Researcher: The target is an NlpC/P60 domain-containing protein from Candidatus Magasanikbacteria: MSTLSQPALDVIYAYETLTFGSTEVMCPYVNNKRQKVRGALRALIGKGSPEEIEEEATILALRKHIDLRKADPEMLKTFLVDNNLGIDCSGFVYHVLDAEMKATKGISLKKVLSFPLASSPIRRLLTKLRPVENTNVKTLAHEKNSSTVSLSDIAAGDFITMNGSKKVGNPDHVLLVASVDGNTVSLVHSFKLPKDGKYNHGIKHCSVTISNPTKSLSEQKWDDEEILAAVKDADVVEMRRLGM

The starting nanobody, numbered sequentially along its chain, is: QVQLVESGGGLVQTGGSLRLSCAASGRTDSTYTMGWFRQAPGKEREFVSSIIWRFNIKFYANSVKGRFTISRDNAKNTVYLQMNSLKAEDTAVYYCAASKSIKGDLSPPSDYDYWGQGTQVTVSS

Predicted structure:
Amino acid sequence: MSTLSQPALDVIYAYETLTFGSTEVMCPYVNNKRQKVRGALRALIGKGSPEEIEEEATILALRKHIDLRKADPEMLKTFLVDNNLGIDCSGFVYHVLDAEMKATKGISLKKVLSFPLASSPIRRLLTKLRPVENTNVKTLAHEKNSSTVSLSDIAAGDFITMNGSKKVGNPDHVLLVASVDGNTVSLVHSFKLPKDGKYNHGIKHCSVTISNPTKSLSEQKWDDEEILAAVKDADVVEMRRLGM
Amino acid sequence: QVQLVESGGGLVQTGGSLRLSCAASGRTDSTYTMGWFRQAPGKEREFVSSIIWRFNIKFYANSVKGRFTISRDNAKNTVYLQMNSLKAEDTAVYYCAASKSIKGDLSPPSDYDYWGQGTQVTVSS
Repeated sequence: MSTLSQPALDVIYAYETLTFGSTEVMCPYVNNKRQKVRGALRALIGKGSPEEIEEEATILALRKHIDLRKADPEMLKTFLVDNNLGIDCSGFVYHVLDAEMKATKGISLKKVLSFPLASSPIRRLLTKLRPVENTNVKTLAHEKNSSTVSLSDIAAGDFITMNGSKKVGNPDHVLLVASVDGNTVSLVHSFKLPKDGKYNHGIKHCSVTISNPTKSLSEQKWDDEEILAAVKDADVVEMRRLGM
Repeated sequence: QVQLVESGGGLVQTGGSLRLSCAASGRTDSTYTMGWFRQAPGKEREFVSSIIWRFNIKFYANSVKGRFTISRDNAKNTVYLQMNSLKAEDTAVYYCAASKSIKGDLSPPSDYDYWGQGTQVTVSS
């Protein structure tokens, strides 16, 4: 059995339990493509830690004369979603993997990531000053940062990247392997599925059973048909592992 | 809040098998860990097994490793304990429990927020 470290699991749990007074709410999904504000706080562009998102939500609510610690869970979720406070898929994976790397290797994720997709050498240097803000799915899928993993060798901390879309408008996506028990792979990610509607998106869990490791990920046994549909829609789907 | 209902207990011979079930209802989305405990007459309630079910991460007491298997039903909010190679020492009341916590050491009963009524397991020779 392969599992993420306790510090990494605690980061996931903290995203699932954003806390305002005694009330908890799951962190919403945010699609970061629309919020490219230079110098903006990480929480304002879908890249914040759980604590940073809680702090920004509290500050915004105070300016609106709202005390989030008195809100019920539905009001909290509505407030977060309507104000674009949440975590995108690659920001979520970044923060969890950063905790995993620190716990297992004693190094931060920013020390092992490179940003080869930056448009110039000067831009590449600047992107290293704000690593989570500049991490997207293509960054994680780049051969300088990760390599493909055989479906017979999957371990916790591996991630599935989904790049490109056969149908219009679907974003790139990434799912993190939280545990492997036999041939059952347990996955966690930040996403919006059709069944979630406007307010019920955020941290998602699913599993895939590797019934034949020589077949593609889309040909394995998934427990969520909407996630499987997203896997089938992607142009490139790979199981990957950080290079170190 | 959260209600837990155990079933599947009974009388079985040494070497036999039983499968316990724990059906959870109510606000189950905030219970991240489900576990099994047991209490023999004159003894304190002891940890048997747990699962952090969203991550499928499983824990076992040393006395049951290799004989007992914890699992969950993805659709039913139901946790199972498959008990194989049963011994006289396994005779106890088995309790299902649920916790809001995911910390790695959830063996103390005080870490659990909700409890079922218990089901008797009796292993005879």

Modeller: All structures and effects on binding here are computed from predictions of the interface, not measured.

Researcher: Should I prioritize Y32L/K58W/S101M when choosing binders to make?

Modeller: No, predicted binding falls sharply, and the complex has no reliable arrangement. In the parent sequence, Tyr32 in CDR1 rests against the target's Tyr13 and hydrogen-bonds to its Glu16. Lys58 in CDR2 forms a salt bridge with the target's Asp181. Leucine cannot make that hydrogen bond, and tryptophan has no charge. Ser101 in CDR3 has no lasting contact, but any of the three swaps could contribute.

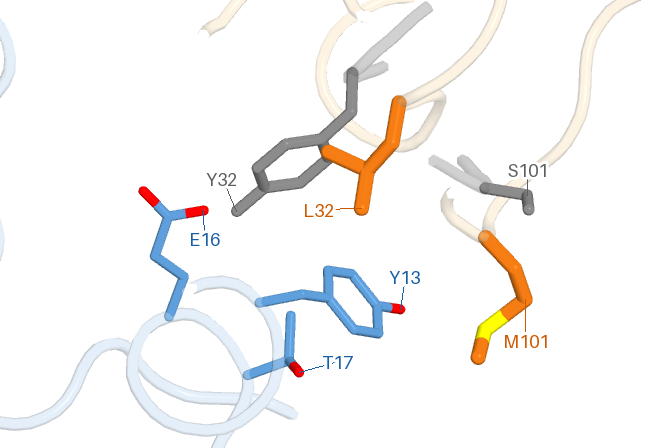
Y32L and S101M near the target's Tyr13, Glu16 and Thr17, with old side chains gray, new ones orange and target residues blue. These views use one predicted model apiece and draw its polar contacts as dashes; the text goes by what most predictions agree on, which may be fewer bonds.

Researcher: What would you expect R54H/F55N/K58Y to do to binding?

Modeller: Probably weaken it greatly. No convincing complex emerges. These CDR2 swaps remove the charges that pair Arg54 with the target's Glu16 and Lys58 with its Asp181. They also put a small polar asparagine where Phe55 nestles among the target's Leu9, Ile12, Ala178 and His205. Each change could plausibly hurt.

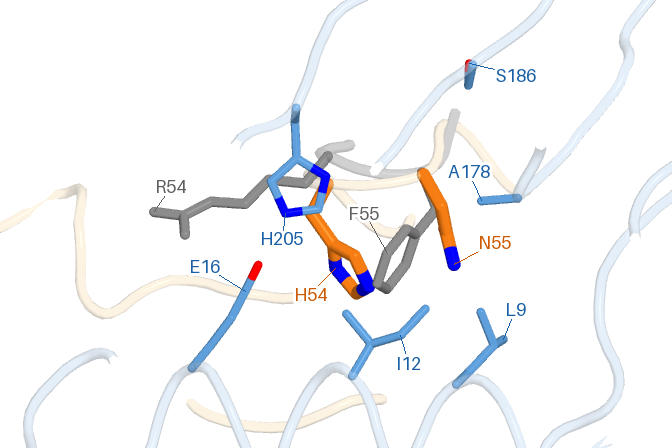
F55N and R54H laid onto the parent's pose, with target residues including Leu9, Ile12, Glu16 and His205.

Researcher: Would M34F/I52F make the binder better?

Modeller: Probably not; it looks far worse, with no dependable placement on the target. Neither Met34 in CDR1 nor Ile52 in CDR2 consistently touches the target, so contacts don't explain this. Bulky rings might disturb the loops' support.

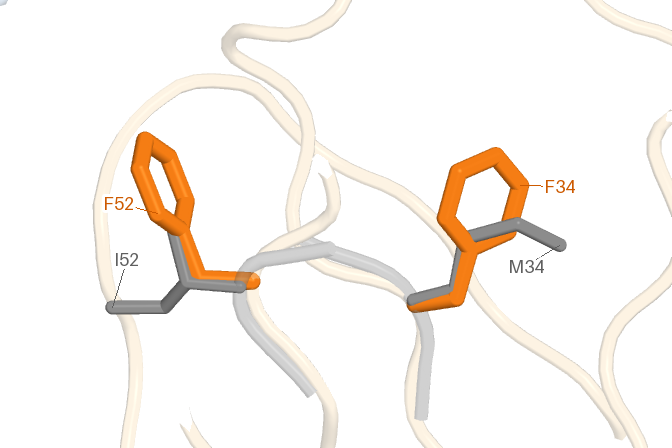
I52F and M34F laid onto the parent's pose, with no target residue close enough to draw.

Researcher: Is I57K/I102V a gain or a loss for binding?

Modeller: Seemingly a large loss, and the binding position becomes uncertain. Ile57 in CDR2 lies against the target's Thr3 and Leu9. Ile102 in CDR3 covers the target's Leu9 and Tyr13, while its backbone hydrogen-bonds to Gln6. Lysine brings charge to a greasy contact and valine shortens the reach, so either could loosen the hold around Leu9.

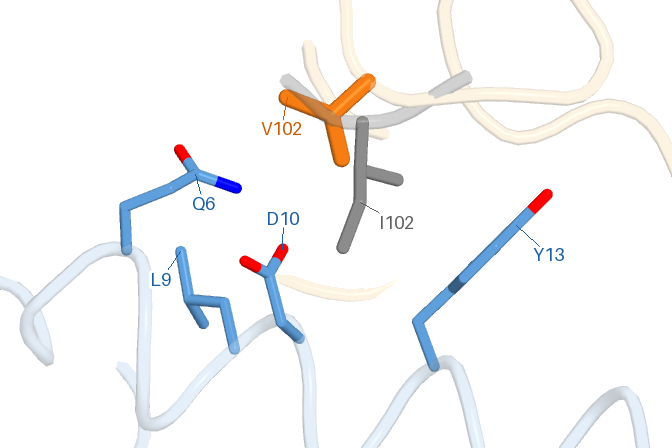
I102V laid onto the parent's pose, beside the target's Gln6, Leu9, Asp10 and Tyr13.

Researcher: Should I prioritize P109E?

Modeller: No, predicted binding falls. Position 109 in CDR3 makes no regular target contact with either side chain, yet the binder's Tyr32 loses its hydrogen bond and packing with the target's Glu16. Proline restricts the backbone, so replacing it may shift the loops indirectly.

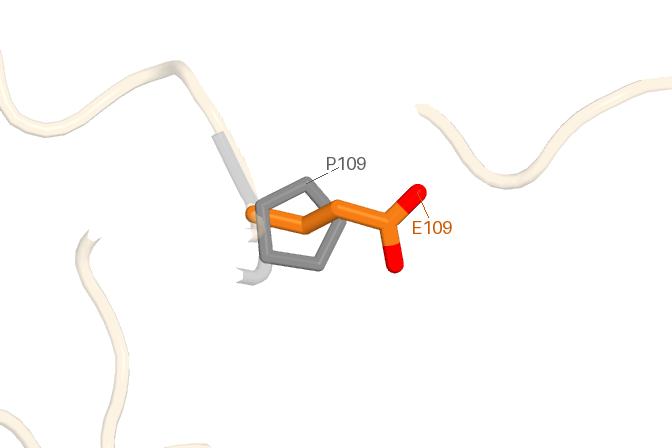
P109E, with no target residue near enough to show.

Researcher: What do you expect from F55L/I102V?

Modeller: Probably much weaker binding, and the model cannot settle on a complex. Both swaps stay hydrophobic but shrink side chains that meet the target's Leu9, one from CDR2 and one from CDR3. This candidate alone cannot separate their effects.

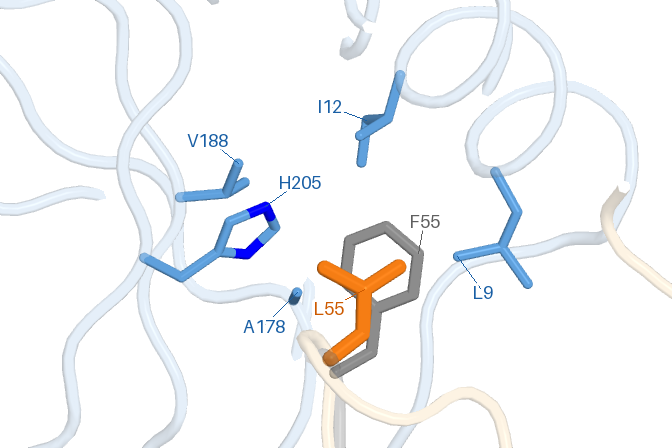
F55L among the target's Leu9, Ile12, Ala178, Val188 and His205.

Researcher: Would F55L alone make the binder better?

Modeller: Probably not; it looks far worse, again without a trustworthy arrangement. So losing this ring is enough by itself. Phe55 spans the target's helical Leu9 and Ile12 and its strand residues Ala178 and His205, with a backbone hydrogen bond to Ser179. I infer that leucine is too small, or the wrong shape, to fill that space.

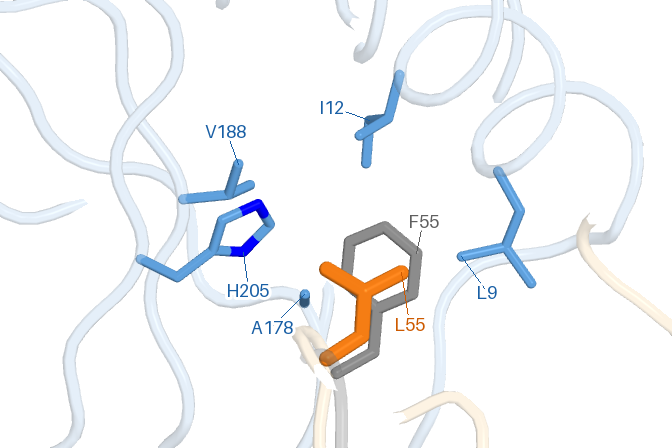
F55L beside the target's Leu9, Ile12, Ala178, Val188 and His205.

Researcher: Is Y32M/I57P/I102V a gain or a loss?

Modeller: Seemingly a heavy loss, with no clear docking position. Methionine lacks the hydroxyl that Tyr32 offers the target's Glu16, proline constrains CDR2 where Ile57 meets the target's Leu9, and valine trims Ile102. I102V only appears alongside other swaps, so its own cost is unknown.

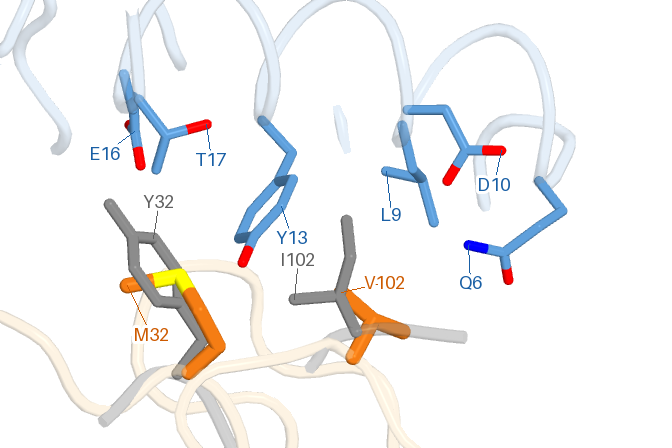
I102V and Y32M laid onto the parent's pose, with target residues including Gln6, Leu9, Tyr13 and Glu16.

Researcher: Should I prioritize Y32R/R54M?

Modeller: No, predicted binding drops steeply and the placement is unreliable. Arginine at 32 might in principle pair with the target's Glu16, but it gives up the aromatic ring beside the target's Tyr13. Methionine at 54 cannot keep the salt bridge to Glu16. Moving the positive charge this way apparently doesn't compensate.

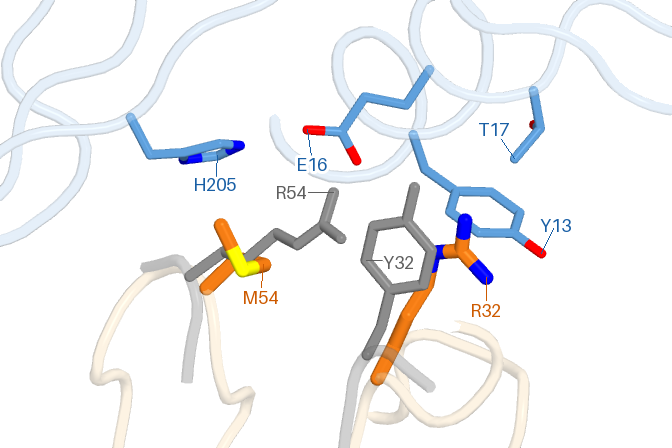
Y32R and R54M near the target's Tyr13, Glu16, Thr17 and His205.

Researcher: What would you expect D29F/G104L to do?

Modeller: Probably strengthen binding, so this candidate becomes the parent sequence. Gly104 in CDR3 offers only a backbone hydrogen bond to the target's Gln6. Leucine keeps it and adds side-chain contact with both Gln6 and Leu9, extending the hydrophobic cover. Position 29 in CDR1 has no persistent contact before or after. The binder's Arg54 now leans on the target's Glu16, while Tyr32 loses its contacts. Leu104 is the likelier source of the gain, though neither swap is isolated.

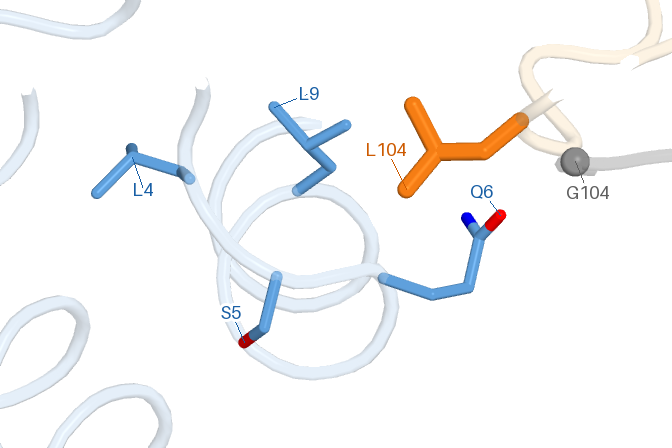
G104L beside the target's Leu4, Ser5, Gln6 and Leu9.

Researcher: Would K58L/L104P make the binder better?

Modeller: Probably not; it looks far worse, and no well-defined complex remains. Leucine at 58 cannot form the salt bridge to the target's Asp181. Proline at 104 removes the leucine lying against the target's Gln6 and Leu9, and may distort the backbone that bonds to Gln6.

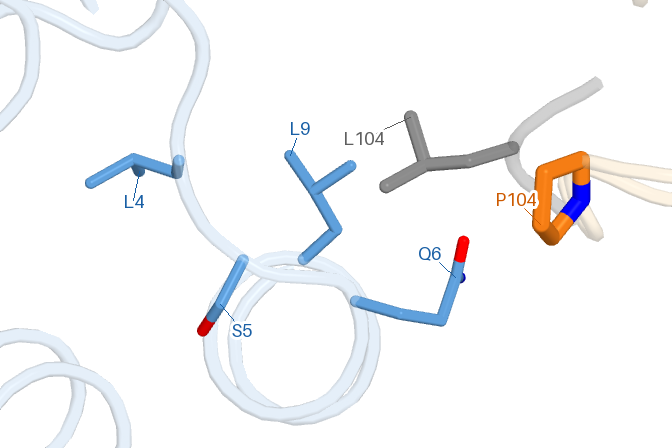
L104P beside the target's Leu4, Ser5, Gln6 and Leu9.

Researcher: Is D105N a gain or a loss?

Modeller: Seemingly a gain, and it joins the parent sequence. The swap removes a negative charge from CDR3 with little change in size. Neither residue stays in touch with the target, so the contacts leave the improvement unexplained.

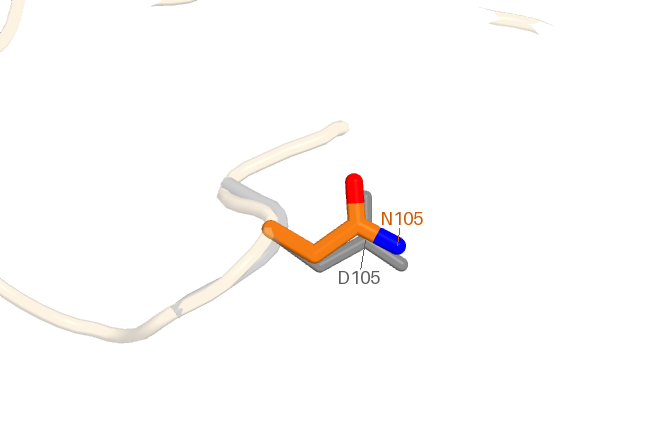
D105N, with no target residue within drawing range.

Researcher: Should I prioritize T31I/I52L/P108G?

Modeller: Yes, predicted binding rises, and all three swaps carry forward. Leu52 in CDR2 now just grazes the target's Leu9, while positions 31 in CDR1 and 108 in CDR3 still make no lasting contact. The larger changes are indirect. The binder's Phe29 settles against the target's Met26, and Tyr32 regains Tyr13 and its hydrogen bond to Glu16, although Arg54 loses its salt bridge and packing with Glu16. The loops may sit more favorably, but no single swap can take the credit.

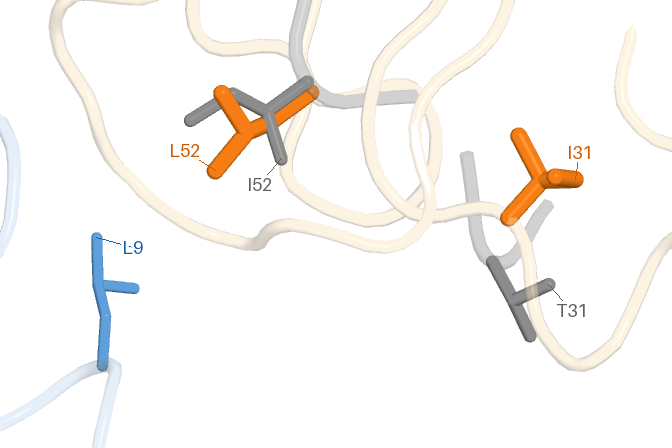
I52L and T31I, with the target's Leu9.

Researcher: What do you expect from Y32D?

Modeller: Probably much weaker binding. Aspartate only brushes the target's Tyr13, loses the hydrogen bond to Glu16, and may repel that residue. The binder's Phe29 also leaves the target's Met26, and Phe55 loses a backbone hydrogen bond to the target's Ser186. Arg54 recovers its salt bridge, which evidently isn't enough. Tyrosine's ring and hydroxyl seem to suit this spot, consistent with every replacement at 32 faring badly.

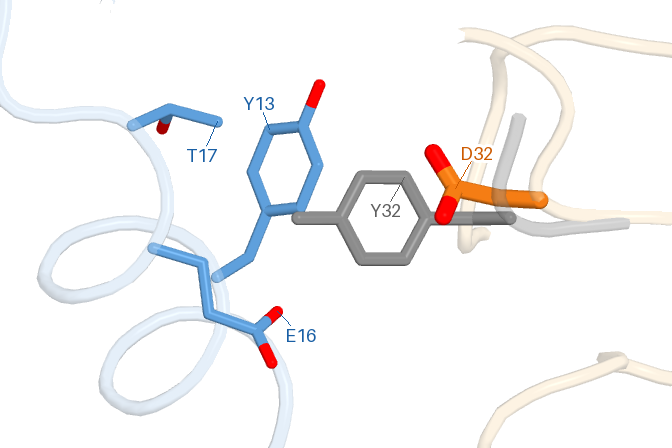
Y32D near the target's Tyr13, Glu16 and Thr17.

Researcher: Which design comes out best?

Modeller: The one carrying D29F/T31I/I52L/G104L/D105N/P108G, which is predicted to bind far better than the start, with a confidently modelled interface: QVQLVESGGGLVQTGGSLRLSCAASGRTFSIYTMGWFRQAPGKEREFVSSILWRFNIKFYANSVKGRFTISRDNAKNTVYLQMNSLKAEDTAVYYCAASKSIKLNLSGPSDYDYWGQGTQVTVSS

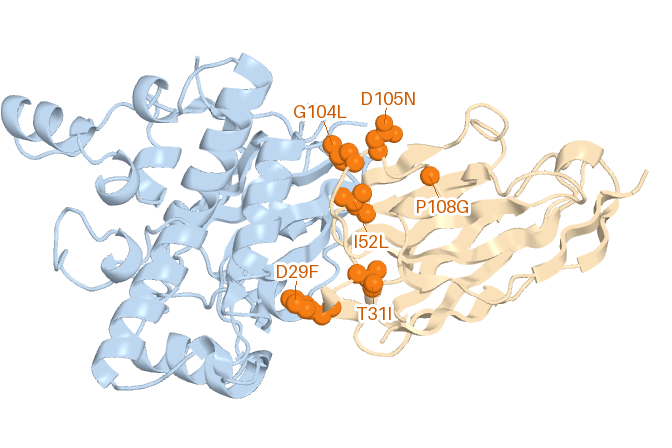
The whole final complex, with the target pale blue, the binder pale orange and side chains differing from the start as orange spheres.

Researcher: What does this target want from a binder?

Modeller: The predictions favor hydrophobic cover around the target's Leu9, supplied by the binder's Phe55, Ile57, Ile102 and Leu104, with backbone hydrogen bonds from the last two to the target's Gln6. The clearest preferences are phenylalanine at 55 and tyrosine at 32, facing the target's Tyr13 and Glu16.

Around that core, the favored design pairs the binder's Lys58 with the target's Asp181, Arg54 with His205, Phe29 with Met26, and framework Arg72 with Ser207, though none is tested alone. The salt bridge from Arg54 to Glu16 appears dispensable.

The predictions argue against shrinking Phe55, putting an acid at 32, or replacing Pro109 with glutamate. On weaker evidence from combined swaps, they also disfavor charge at 57, proline at 57 or 104, losing the positive charge at 58, and bulky rings at 34 and 52.